# Shaping a minibinder against a Glycomyces reductive aminase-like protein

The surface our binder covers is mostly helical, with exposed methionines, alanines and a tryptophan lying among polar and charged side chains. It belongs to an NADPH-dependent reductive aminase-like C-terminal domain-containing protein from Glycomyces.

Target sequence: MALLAAMDLMLLGQLQAVAMMRTVGVPAADTAGEVEAWLAAMLPHGRAVAAIVDGGAYDTGGQSVDFDRRGLASIITASREQGVSAALLEPHERLLAELSAAGHGGDDWPRIIDRLTIPR

Starting binder, 66 residues: SEEDEKEIEELLEIAKKLLKKKYDDDVADDIVEFVRYNVEFMLENGISPKTAISILKRFIKLLRRL

Modelled complex:
Amino acid sequence: MALLAAMDLMLLGQLQAVAMMRTVGVPAADTAGEVEAWLAAMLPHGRAVAAIVDGGAYDTGGQSVDFDRRGLASIITASREQGVSAALLEPHERLLAELSAAGHGGDDWPRIIDRLTIPR
Amino acid sequence: SEEDEKEIEELLEIAKKLLKKKYDDDVADDIVEFVRYNVEFMLENGISPKTAISILKRFIKLLRRL
């Protein structure tokens, strides 16, 4: 089930990019090709993220919660300005905002996994 | 290489200029820094500079469509 959840979210991410580029006449297949190349180059990032989660300190000096939040907020703005819903992106930004409000804005962004874990 | 690093910086500057044509300076700056972080991550994890340059050129191609 976990692998299917990861696949589902990945394909929705591709459709966000497809939706944005369709507003300017780019075919879905062309956008999908660009997304594929980008994500293939980023696959090693997943292992680095997993190592941070296993370590549990969230203090590597990498991309912080607040840094990721600023980048994501700008992506949401860009999506809306292109006439595309940011509904898929907003839950992500909300979870980062909650972490920052709790004092974790300087922590490595994978601390967001704490917001995916339901206590007890 | 030093040549590849210079080309990466040139491409990021092109992306910044294209983004500033569409978005406020703050938004454009944030997006460019987010892209820079991800390119640096690619290089740190064994992606060749030529591949990173190819990815940035593809990103810029999409930006020109905006």
């Amino acid at each position: 089930m976990a692998l299917l959840a990861a696949m589902d979210l990945m394909l929705l991410g591709q459709l966000q990019a497809v939706a944005m580029m369709r507003t300017v006449g780019v075919p879905a297949a062309d956008t999908a090709g660009e997304v594929e190349a980008w994500l293939a180059a980023m696959l090693p990032h997943g292992r680095a993220v997993a190592a941070i989660v296993d370590g549990g300190a969230y203090d590597t000096g990498g991309q912080s919660v607040d840094f990721d939040r600023r980048g994501l907020a700008s992506i949401i703005t860009a999506s809306r300005e292109q006439g595309v819903s940011a509904a898929l992106l907003e839950p992500h930004e909300r979870l980062l905002a909650e972490l920052s409000a709790a004092g974790h804005g300087g922590d490595d962004w994978p601390r967001i996994i704490d917001r995916l874990t339901i206590p007890r | 290489s030093e040549e590849d690093e210079k080309e990466i910086e040139e491409l990021l500057e092109i992306a910044k200029k294209l983004l500033k044509k569409k978005y406020d300076d703050d938004v454009a700056d944030d997006i460019v820094e987010f892209v820079r972080y991800n390119v640096e991550f690619m290089l740190e994890n064994g992606i060749s500079p030529k591949t990173a340059i190819s990815i940035l050129k593809r990103f810029i191609k999409l930006l020109r469509r905006l």

Every structure and every effect on binding here comes from computer prediction, not from experiment. We compare each mutant with the parent sequence, the best design up to that point.

## K22E/F34K/R65N

The binder's Lys22 grazes target Glu81, its Phe34 rests on target Gly71 and Ile75, and its Arg65 lies against target Val26. With all three replaced, predicted affinity holds steady, and we keep the parent.

Lys34 retains the packing and forms a salt bridge to target Asp68, while binder Asp30 pairs with target Arg70. The other two positions keep their contacts. New charge pairs bring no net gain here.

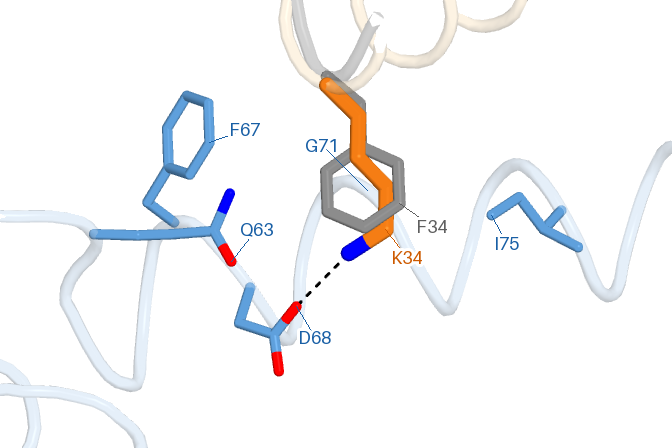
F34K beside target Asp68, Gly71 and Ile75, with the old side chain gray, the new one orange and the target's residues blue. Each close-up shows one of several predicted models, with close polar atoms joined by dashes; the text follows the consensus of the predictions, so the two can differ.

## R58L

Binder Arg58 packs against target Glu34 and Ala37 and forms a salt bridge with that glutamate. With leucine, predicted affinity falls, so the arginine stays.

The mutant has no reliable pose to inspect. Losing the charge pair is a plausible cause.

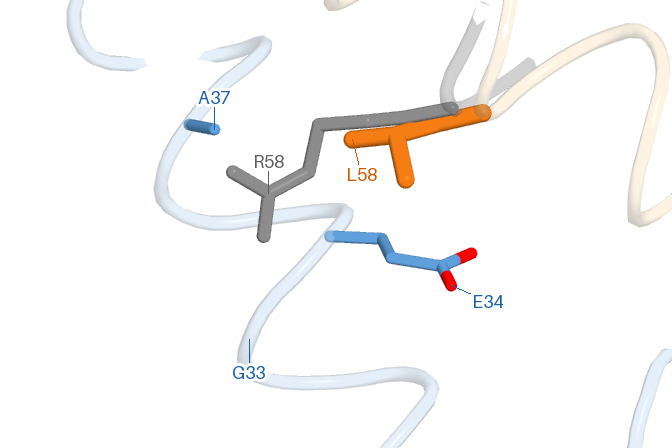
R58L near target Glu34 and Ala37.

## F34H/N45K

Binder Phe34 covers target Gly71 and Ile75, while binder Asn45 only brushes target Pro44. This mutant scores level with the parent and is set aside.

His34 makes only glancing contacts, and binder Met42 leaves target Trp38. However, Lys45 settles onto the proline and the Asp30 bridge to target Arg70 reappears, so gains may offset losses.

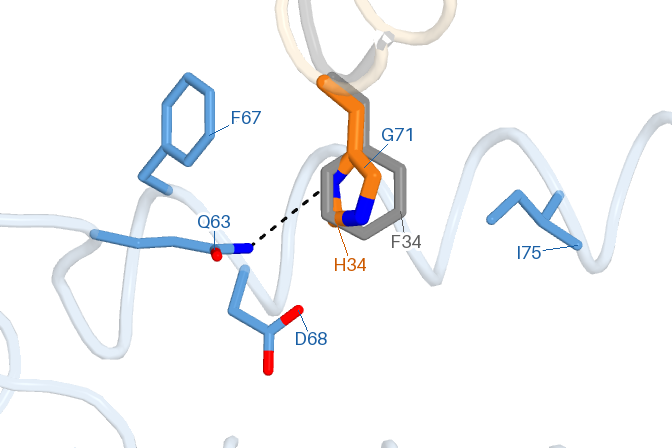
F34H near target Phe67, Asp68 and Gly71.

## I55L

Binder Ile55, in the third helix, sits on target Ala37 and Trp38. Leucine raises predicted affinity, giving us a new parent.

It touches the same residues, and binder Ile47 now reaches target Ala41. Moving the side chain's branch away from the backbone probably improves the fit, and leucine also suits a helix.

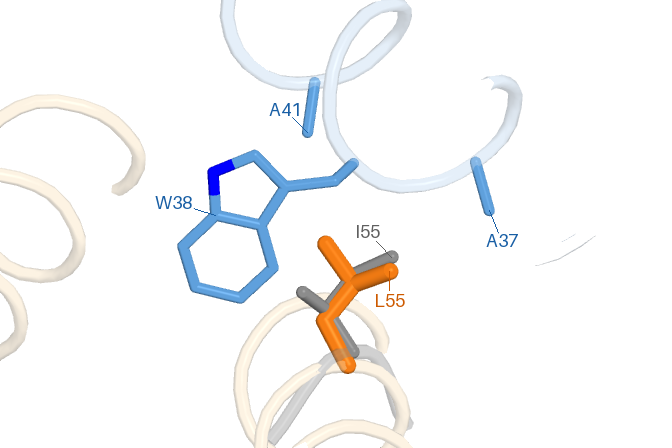
I55L with target Ala37, Trp38 and Ala41.

## R58K

Binder Arg58 still pairs with target Glu34, and this mutation preserves its charge. Predicted affinity falls, and we discard the mutant.

Again no dependable pose emerges. Since both leucine and lysine lose ground, charge alone seems insufficient. Arginine's reach and its broad hydrogen-bonding tip may be what counts.

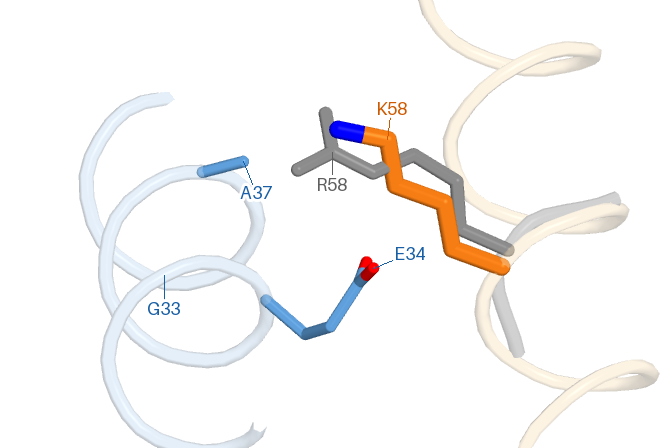
R58K near target Glu34 and Ala37.

## Y23F/N38Q

Binder Tyr23, in a loop, lies on target Ala78 and Glu81 and hydrogen-bonds to target Gln82. Binder Asn38 touches target Met42. The mutant scores above the parent and replaces it.

Phe23 keeps the packing without the hydrogen bond. The longer Gln38 stays on the methionine and adds a hydrogen bond to target Gln63. That bond may help, but we cannot separate the two mutations.

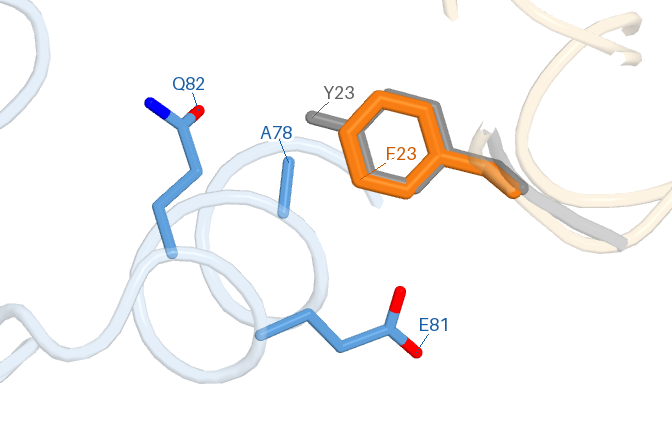
Y23F with target Ala78, Glu81 and Gln82.

## Y37Q

Binder Tyr37 packs on target Gln63 and Phe67 and hydrogen-bonds to the Gln63 backbone. Predicted affinity is about the same with glutamine, so the parent stands.

Gln37 keeps both packing partners but loses the hydrogen bond, and binder Asp30 again pairs with target Arg70. The ring appears dispensable.

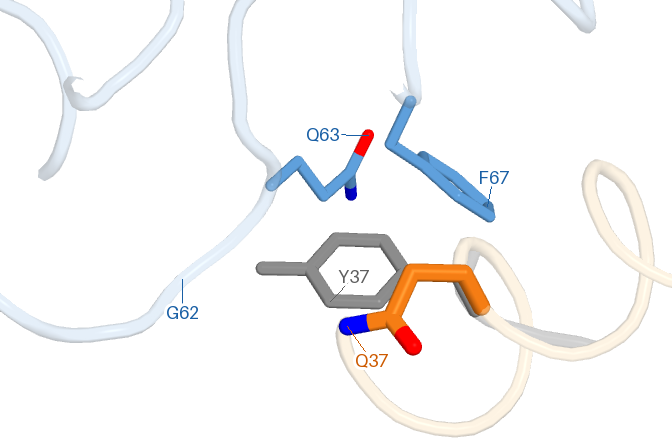
Y37Q beside target Gln63 and Phe67.

## F41N

Binder Phe41 spreads across target Pro44, His45 and Ala48. On changing it to asparagine, predicted affinity rises, and we carry the mutation forward.

Asn41 touches only the histidine, but binder Asn45 now packs on that histidine and hydrogen-bonds to it. Perhaps removing the bulky ring lets polar groups approach.

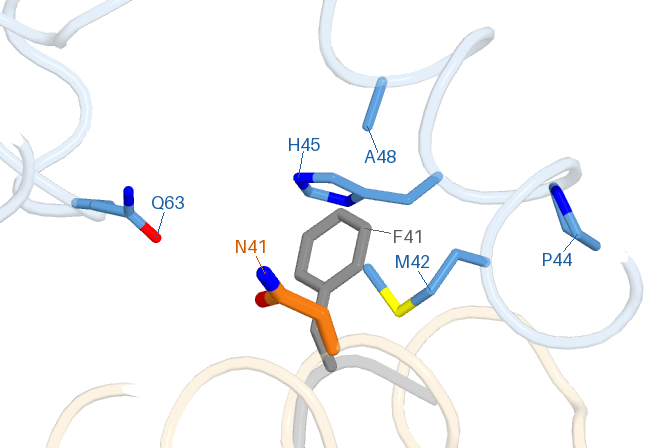
F41N near target Pro44, His45 and Ala48.

## K22R/Y37Q/N45S

Binder Lys22 skims target Glu81, and binder Tyr37 contacts target Gly62, Gln63 and Phe67. Binder Asn45 lies on target Pro44 and His45, hydrogen-bonding to the latter. This combination scores above the parent, and all three mutations stay.

Arg22 still only skims the glutamate, Gln37 keeps target Gln63 and Phe67, and Ser45 packs without the hydrogen bond. Binder Asn41 gains a hydrogen bond to target Gln63, while binder Asp30 loses one to target Ser74. Y37Q alone was neutral in an earlier parent, so the gain may come from its companions or its new surroundings.

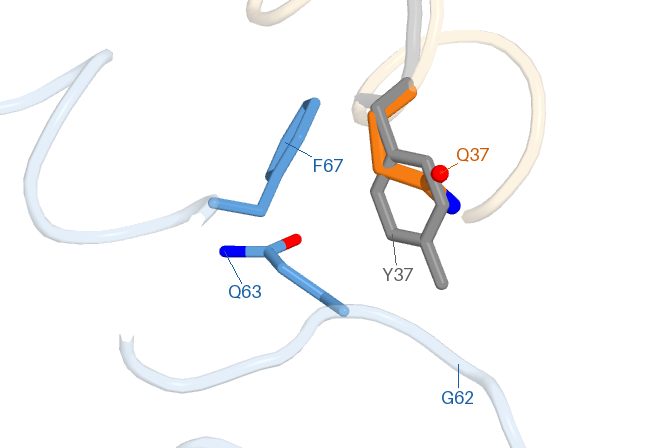
Y37Q with target Gly62, Gln63 and Phe67.

## D30N/F34Y/L63A

Binder Asp30 sits at the fringe of target Arg70 and Ser74, and binder Phe34 covers target Phe67, Gly71 and Ile75. Binder Leu63 has no lasting target contact. Predicted affinity rises, and this becomes the parent sequence.

Asn30 hydrogen-bonds to the serine, and Tyr34 extends the ring's contacts to target Asp68, a polar neighbor suited to its hydroxyl. Ala63 makes no steady contact either. Both interface changes could contribute, though neither is tested alone.

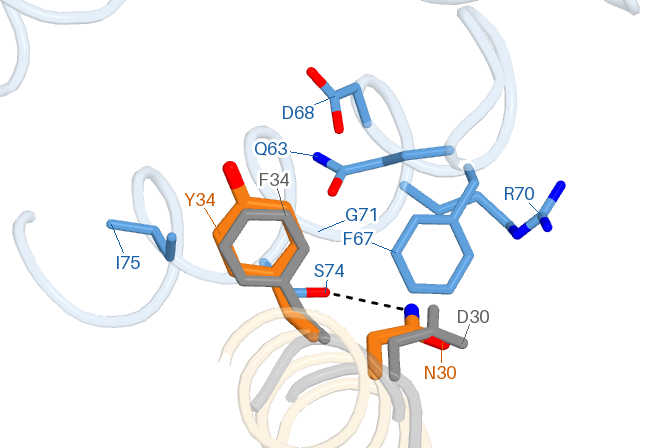
F34Y and D30N with target Phe67, Asp68, Gly71, Ser74 and Ile75.

## R22V

In the current parent, binder Arg22 hydrogen-bonds to the backbone of target Glu81. Valine leaves predicted affinity essentially unchanged, and we retain arginine.

Val22 hardly reaches the glutamate, which suggests that this peripheral bond is worth little.

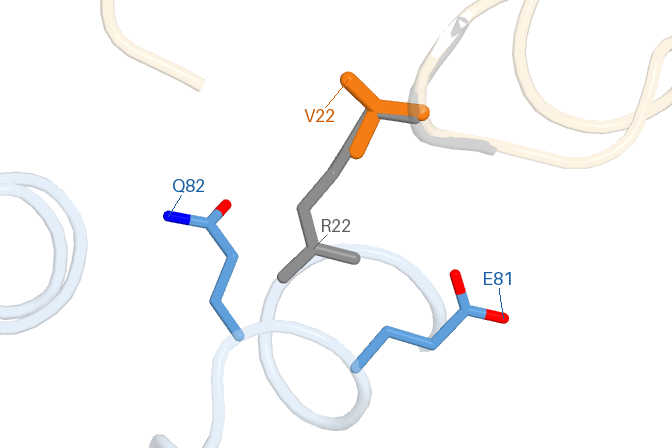
R22V near target Glu81 and Gln82.

## I31E/N41D/L55M

Binder Ile31 rests on target Ser74, and binder Leu55 on target Ala37 and Trp38. Binder Asn41 touches target His45 and hydrogen-bonds to target Gln63. The mutant scores below the parent and is dropped.

Yet several contacts appear: Asp41 hydrogen-bonds to both partners, and Met55 adds target Ala41. Glu31 only grazes target Gly71, Ser74 and Ile75. Placing a charge where a hydrophobic side chain packed may be costly, but any of the three could be responsible.

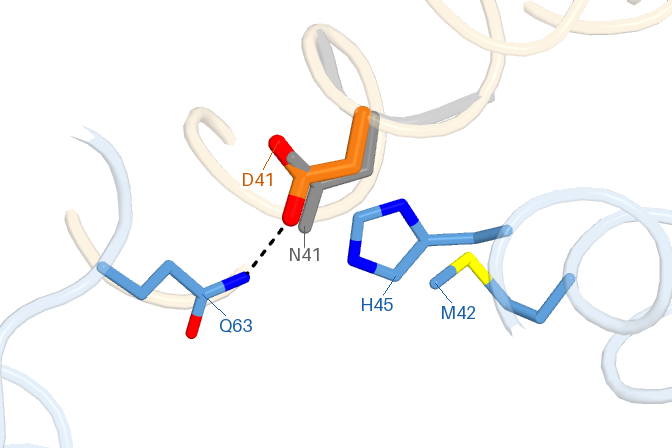
N41D with target His45 and Gln63.

## Q37K

Binder Gln37 lies against target Gln63 and Phe67. The lysine mutant scores alongside the parent, so glutamine remains.

Lys37 keeps that packing and hydrogen-bonds to the backbone of target Gly62, while binder Gln38 loses its bond to target Gln63. The exchange appears even.

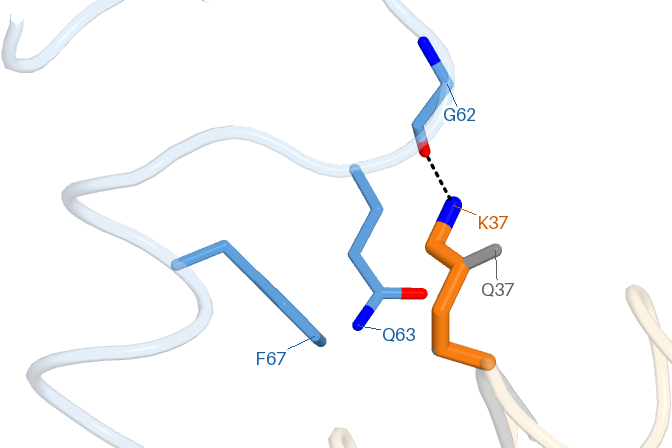
Q37K beside target Gly62, Gln63 and Phe67.

## R65Y

Binder Arg65 packs on target Val26 and hydrogen-bonds to the backbone of target Val24. Predicted affinity barely moves with tyrosine, and the parent stays.

Tyr65 trades the bond for packing on both valines, and binder Leu66 exchanges target Met21 for Gln82. This end of the binder seems accommodating.

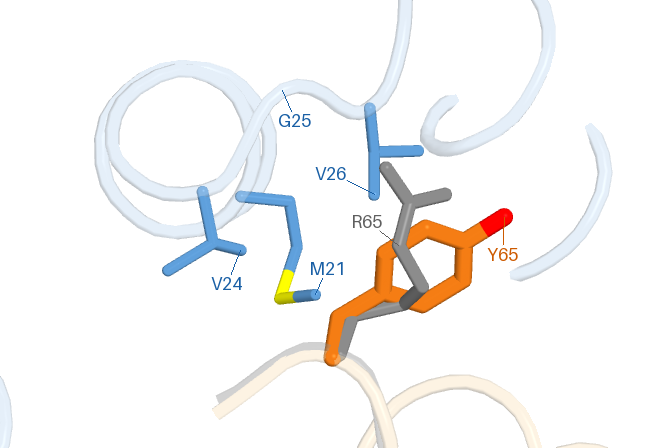
R65Y with target Val24 and Val26.

## N30D/E33F

Binder Asn30 hydrogen-bonds to target Ser74, and binder Glu33 lightly touches target Phe67. With both mutations, predicted affinity falls, and neither is kept.

Asp30 swaps the serine for a salt bridge to target Arg70, and Phe33 packs on target Phe67 and Arg70. Meanwhile binder Ile31 loses target Ser74, and binder Tyr34 loses target Asp68. The new contacts may draw the helix away from a better position.

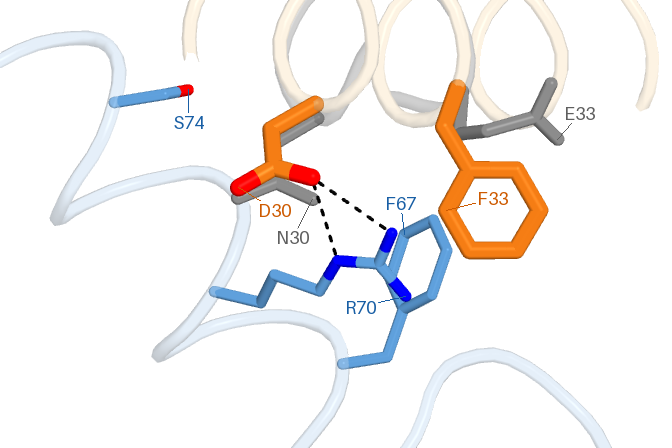
N30D and E33F with target Phe67, Arg70 and Ser74.

## E40Q/E44A/I47V

Binder Glu40 and Glu44 have no persistent target contacts, while binder Ile47 touches target Ala41. Predicted affinity shows no real change, and we keep the parent.

Val47 still reaches the alanine, and the other two positions still lack steady contacts, which probably explains the indifference.

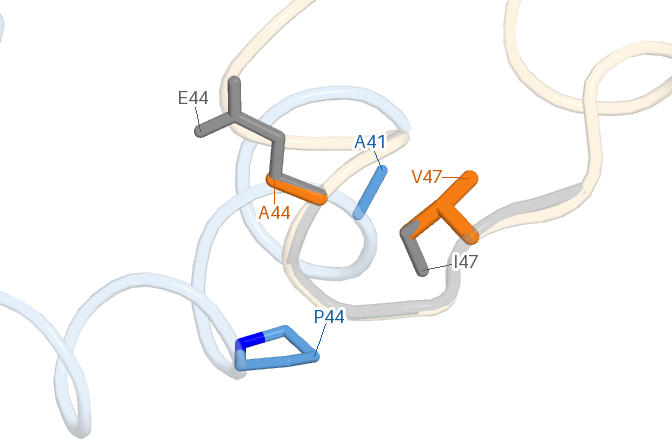
I47V and E44A near target Ala41 and Pro44.

## The resulting design

The best design is the parent established by D30N/F34Y/L63A, which also carries I55L, Y23F/N38Q, F41N and K22R/Y37Q/N45S. It scores far above the start in predicted affinity, and its interface is modelled with confidence.

Final sequence: SEEDEKEIEELLEIAKKLLKKRFDDDVADNIVEYVRQQVENMLESGISPKTAISLLKRFIKLARRL

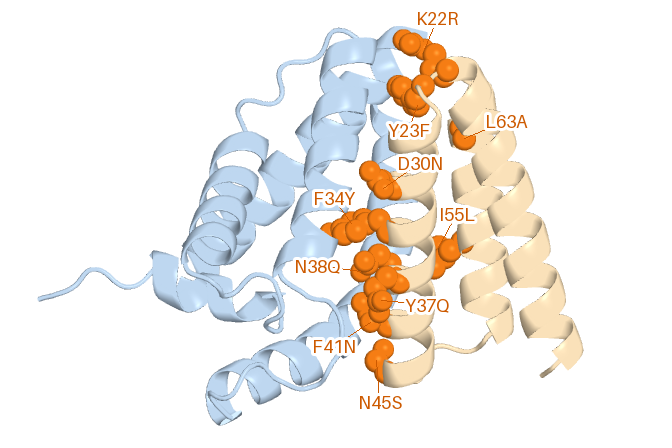
The final complex, with the target pale blue, the binder pale orange and the side chains that differ from the start as orange spheres.

## What this target wants

The predictions favor arginine at binder position 58, facing target Glu34, and leucine at binder position 55, on target Ala37 and Trp38. Around them, binder Met42, Leu62 and Leu66 provide hydrophobic packing, although these were never varied.

Along the binder's second helix, the predictions favor a small polar residue at 41, near target His45 and Gln63. As parts of combinations, they also favor Gln38 reaching target Gln63, Asn30 and Ile31 at target Ser74, and Tyr34 over target Gly71 and Ile75, along with the loop's Phe23 on target Ala78. Binder positions 22, 37, 47 and 65 tolerate the alternatives tried.

The models argue against replacing binder Arg58 or keeping a bulky ring at binder position 41, and more tentatively against an acid at binder position 31. They also caution against chasing extra contacts: a salt bridge to target Arg70 appears repeatedly, and never comes with a rise in predicted affinity.